The target is a PilZ domain-containing protein from Desulfobotulus.

Target sequence: MIRENRKWPRVYFSAKDEVAGEIRIKEELIFSARVLNISEGGLALSLETEPETSFKRGDRFQLKALKGKEMLVLTAPAVMEVRWVTVYEGFKKTGLGCAFLYMIPPDRNRIRRFMEKC

Starting minibinder: MMSVEEVAKKFSSVFKKHGLTVFAFQEPDDDDDELLPYLMVEAEDGQIVLFNPNGSSDESSIQGPNKDKFKVRSKKLEDITPEQLEKILEKVFK

All structures and binding effects here come from computation rather than measurement.

## Step 1: D32E

Upon D32E, the complex is predicted to form about as readily. Neither Asp nor the longer Glu makes steady target contact from this binder loop. The pose shifts and binder Glu27 loses its salt bridge to target Arg6, at no apparent cost. The starting design remains the incumbent.

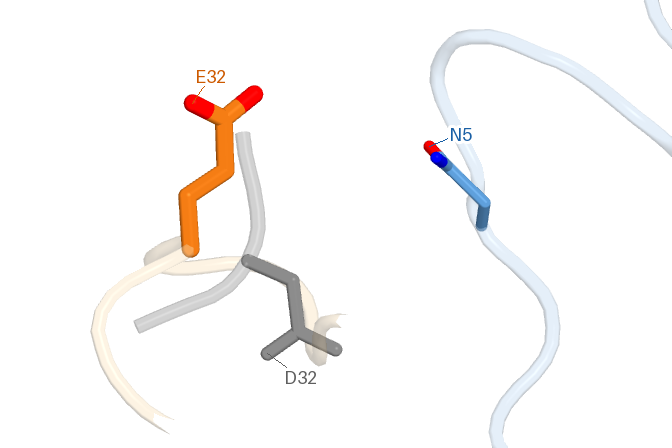
D32E near target Asn5, with the old side chain gray, the new one orange and the target's residues blue. Only one of the repeated predictions is pictured each time, with dashes for its possible hydrogen bonds; the description keeps to bonds found in a majority of the models.

## Step 2: A8V and F25M

Try A8V with F25M, and modelled binding rises. In the binder's first helix, Ala8 packs against target Tyr88, whereas Val8 has no steady contact. On the first strand, Met25 keeps Phe25's contact with target Trp84 but trades Tyr12 for Leu36.

The pose shifts: binder Ala24 reaches target Thr86, while binder Tyr38 and Ile48 engage target Tyr12. Flexible methionine may let the surfaces settle together, though neither mutation is tested alone. Both carry forward.

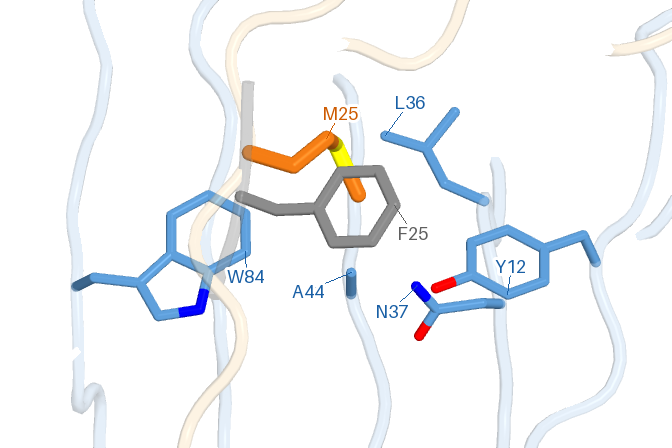
F25M among target Tyr12, Leu36, Asn37, Ala44 and Trp84.

## Step 3: V8R and Q26R

With V8R and Q26R, the binder is expected to hold the target far less firmly. No reliable pose emerges, so the new contacts are unknown. In the incumbent, Gln26 lies against target Trp84 and hydrogen-bonds to it through the backbone. A bulky charged group may fit poorly there, but Arg8 could also be responsible. Both are dropped.

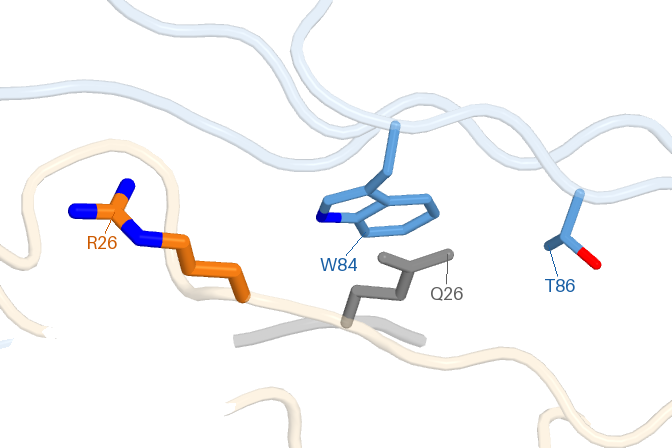
Q26R beside target Trp84 and Thr86.

## Step 4: Q26E and S61E

After Q26E and S61E, the binder shows a large loss in predicted affinity relative to the incumbent, and its placement is uncertain. Binder Ser61 has no steady contact to lose, so suspicion falls on Glu26, which would put a negative charge against target Trp84. The incumbent stays.

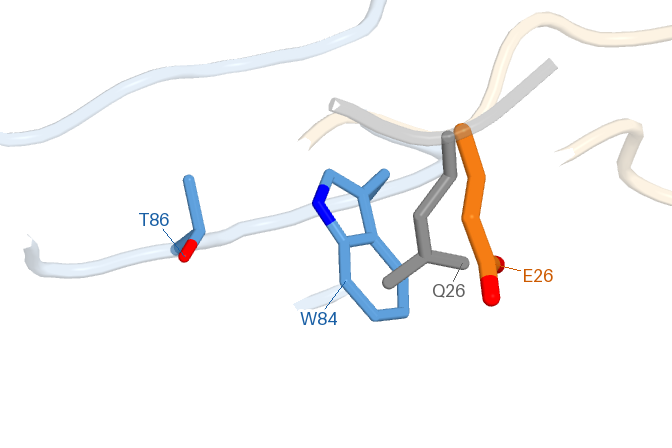
Q26E beside target Trp84 and Thr86.

## Step 5: S12E, A24L, Q26M and S61E

Upon S12E, A24L, Q26M and S61E, the modelled complex forms more readily. Binder Leu24 and Met26 preserve the backbone hydrogen bonds to target Thr86 and Trp84, respectively, and Met26 extends its packing to Thr86. Nonpolar side chains plausibly suit this patch of target strand. In the binder's helix, Glu12 gains contact with target Gly90, while Lys16 now hydrogen-bonds to that glycine's backbone and rests against target Phe91.

Credit cannot be divided, and all four are kept. Binder Glu61 makes no steady contact, but its presence here points further to Q26E as the problem in step 4.

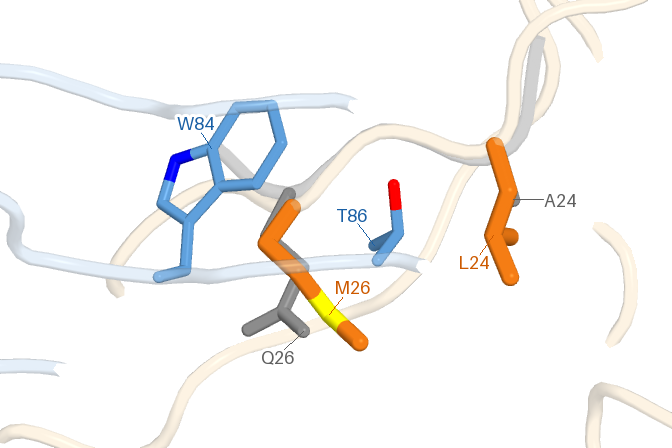
A24L and Q26M along target Trp84 and Thr86.

## Step 6: F23I and D45K

Try F23I with D45K, and binding drops sharply, per the model, with no trustworthy pose. Binder Phe23 nestles among target Arg34, Leu36, Ser46 and Lys93, a space that branched isoleucine may fill less well than a flat ring. Lys45, meanwhile, would bring a positive charge near target Lys16, which Asp45 only grazes. Either could hurt, and neither is kept.

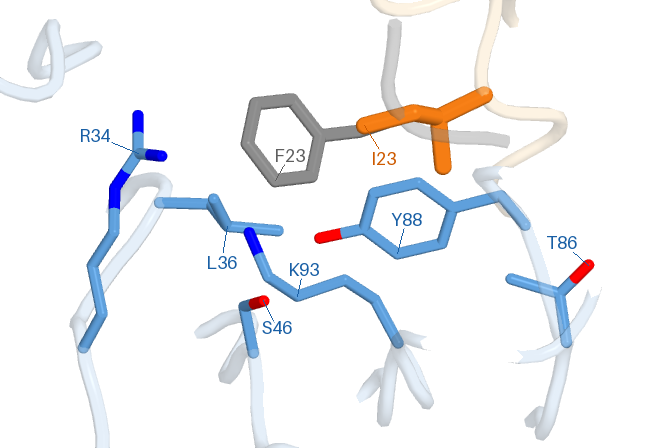
F23I amid target Arg34, Leu36, Ser46, Thr86, Tyr88 and Lys93.

## Step 7: M26L, I48V, Q63F and K67Q

With M26L, I48V, Q63F and K67Q, the predicted grip on the target is much weaker, and the binder cannot be placed with confidence. Leu26 branches where methionine lies along target Trp84 and Thr86. Val48 shortens a side chain touching target Tyr12, Phe13 and Ser14, and Phe63 adds bulk beside Tyr12. Binder Lys67 has no steady partner at this stage. The cause is unresolved, and the set is discarded.

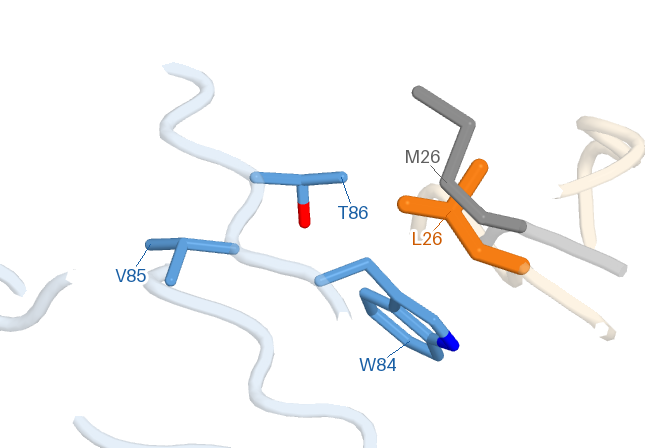
M26L, laid onto the incumbent's pose, by target Trp84, Val85 and Thr86.

## Step 8: S13P

After S13P, predicted affinity is roughly on a par with the incumbent's. Neither residue makes steady target contact from this spot in the binder's first helix. Proline often disrupts helices, but no binding penalty shows here. Ser13 stays.

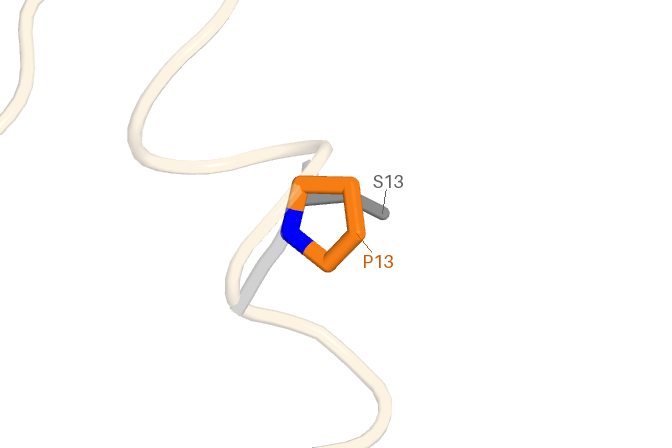
S13P, with no target residue close enough to draw.

## Step 9: M26Y, E42D, D45Q and I48F

Upon M26Y, E42D, D45Q and I48F, the complex is predicted to form far less readily. Binder Tyr26 retains methionine's contacts, and Gln45 still just brushes target Lys16. Asp42 keeps the salt bridge to target Arg34 and the hydrogen bond to Ala15's backbone, but stops packing on Ala15. Binder Phe48 loses target Phe13, and binder Met40 loses target Tyr12. The fit around target residues 12 to 15 seems to loosen, though no single mutation can be blamed. None carries forward.

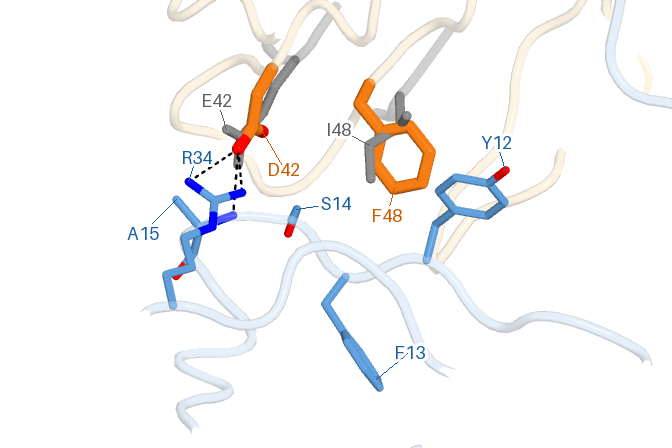
E42D and I48F near target Tyr12, Phe13, Ser14, Ala15 and Arg34.

## Step 10: V8G and D33G

Try V8G with D33G, and computed binding rises. In the incumbent, Val8 has come to pack on target Tyr88 and form a backbone hydrogen bond with it. Gly8 keeps only the bond, while binder Leu24 picks up Tyr88. Binder Phe15 also gains target Phe91, and binder Tyr38 packs on target Tyr12.

Removing the valine side chain may make room for these neighbours, but Gly33 could contribute too, although that position has no steady contact before or after. The pair joins the incumbent.

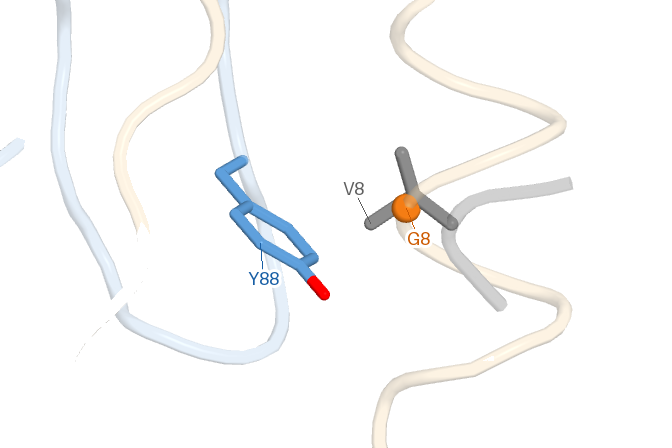
V8G next to target Tyr88.

## Step 11: E5W and E42S

With E5W and E42S, the modelled binder holds the target far less firmly and finds no dependable pose. Serine cannot reproduce the salt bridge from binder Glu42 to target Arg34, and is probably too short to reach Ala15's backbone. Trp5 might also crowd target Val85, Thr86 and Val87, which Glu5 merely skims. Both are rejected.

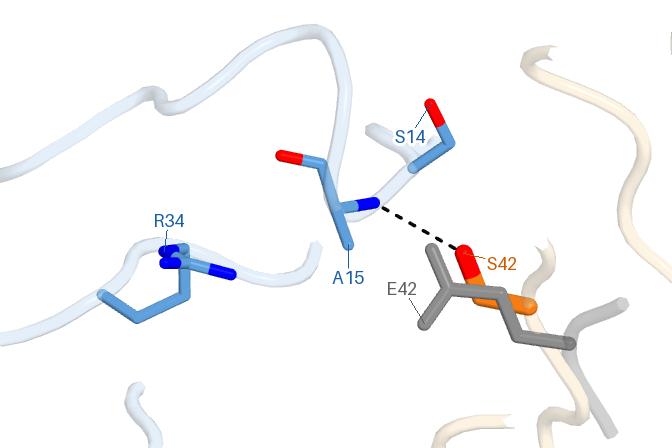
E42S facing target Ser14, Ala15 and Arg34.

## Step 12: D45N

After D45N, the binder shows a gain in predicted affinity over the incumbent. This binder loop residue makes only glancing contact with target Lys16 either way, so the contacts do not explain the gain. Asparagine keeps aspartate's size while shedding its charge, which may suit the loop. Asn45 carries forward.

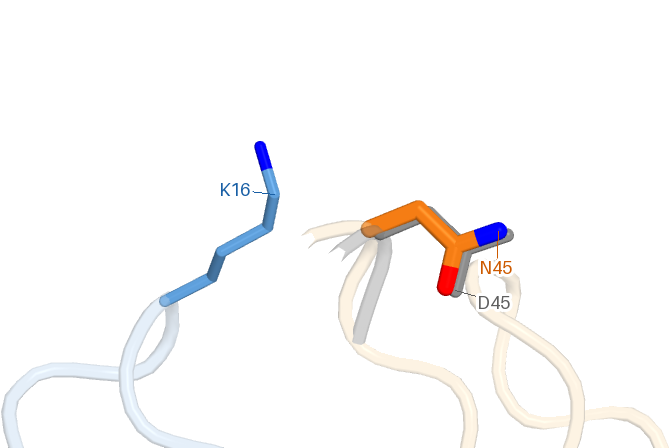
D45N near target Lys16.

## Step 13: N45Y

Upon N45Y, the computed complex forms much less readily. Tyr45 still only grazes target Lys16, but contacts vanish elsewhere: binder Glu27 with target Arg10, binder Ser57 with target Met1, and the salt bridge from binder Lys67 to target Asp17. Neutrality alone is evidently not enough, and the large ring may disturb how the binder sits. Asn45 stays.

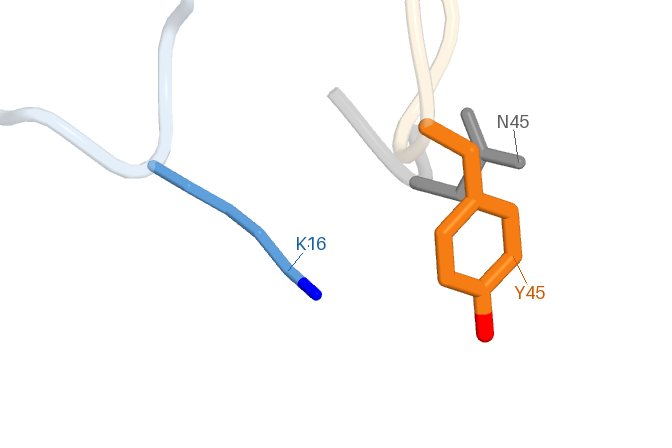
N45Y near target Lys16.

## Step 14: E42D

Try E42D alone, and predicted binding drops steeply. As in step 9, binder Asp42 retains its polar links to target Arg34 and Ala15 but no longer packs against Ala15. Binder Glu27, Tyr38 and Ser57 also lose contacts with target Arg10, Asn37 and Met1, respectively.

The charge is unchanged, so reach probably matters: keeping those links with one less methylene may pull the binder out of position. This mutation could account for much of step 9's loss. Glu42 stays.

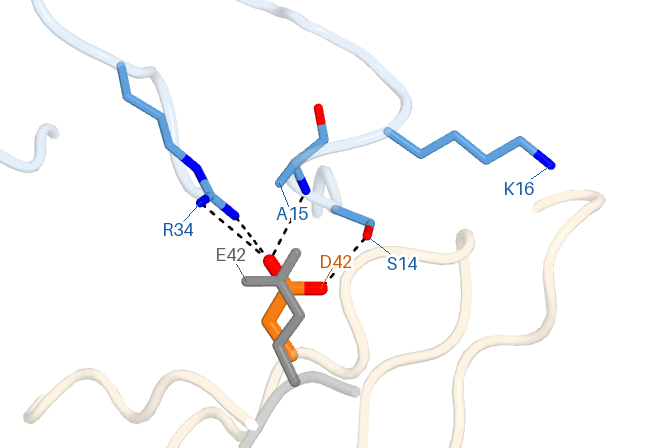
E42D facing target Ser14, Ala15, Lys16 and Arg34.

## Step 15: D30Q, E42R, N45E and E61D

With D30Q, E42R, N45E and E61D, the expected hold on the target is far weaker, and no convincing pose appears. Arg42 is the obvious suspect, replacing target Arg34's acidic partner with a like charge. However, Glu45 also restores a negative charge, while Gln30 and Asp61 alter binder residues that touch target Arg6 and Ile2, respectively. The incumbent stands.

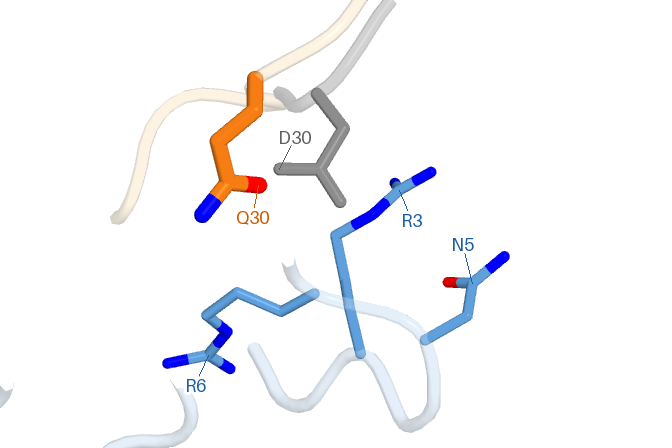
D30Q, laid onto the incumbent's pose, near target Arg3, Asn5 and Arg6.

## Step 16: Q84E

After Q84E, predicted affinity improves on the incumbent's. Neither residue makes steady target contact from the binder's second helix. Elsewhere, binder Glu27 gains a salt bridge to target Lys7 while losing one to Arg6 and its packing on Arg10, and binder Asp29 loses its bridge to target Arg3. These exchanges do not clearly explain the gain, though extra negative charge might complement a basic target. Glu84 is kept.

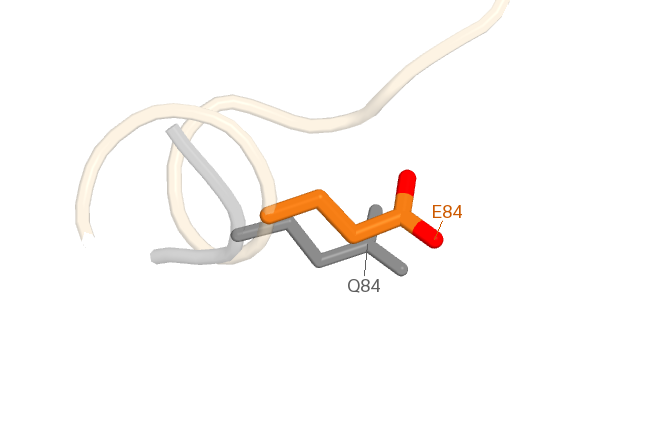
Q84E, with no target residue close enough to draw.

## What this target wants

The design from step 16 is the best overall, with a confidently modelled interface and far stronger predicted binding than the starting design.

Final minibinder: MMSVEEVGKKFESVFKKHGLTVFLMMEPDDDDGELLPYLMVEAENGQIVLFNPNGSSDESEIQGPNKDKFKVRSKKLEDITPEELEKILEKVFK

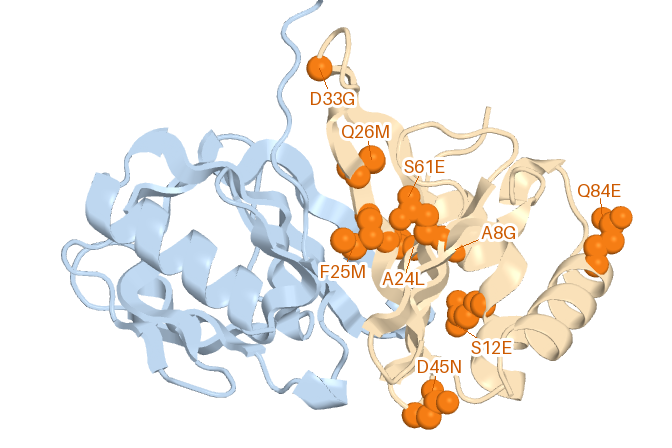
The final complex, with the target pale blue, the binder pale orange and side chains that differ from the start as orange spheres.

The predictions favor a largely nonpolar first strand on the binder. Phe23 sits among target Arg34, Leu36, Ser46 and Lys93, and Met25 covers target Leu36 and Trp84. Leu24 and Met26 combine packing with backbone hydrogen bonds to target Thr86 and Trp84. From the binder's helix, tiny Gly8 bonds to target Tyr88, while Phe15 and Lys16 meet target Phe91. Binder Met40, Ile48 and Leu50 give target Tyr12 a hydrophobic surround, and binder Tyr38 hydrogen-bonds to it.

Among polar positions, the clearest preferences are a full-length glutamate at binder position 42, reaching target Arg34 and Ala15's backbone, and a small neutral asparagine at 45. Acidic binder Glu27 and Asp30 pair with the target's basic N-terminal stretch, and binder Lys67 pairs with target Asp17.

Avoid Asp42 and Tyr45 in the binder, since each alone sharply lowers predicted binding. Charges at position 26, isoleucine at 23, and serine or arginine at 42 also look unfavorable, though they appear only alongside other mutations.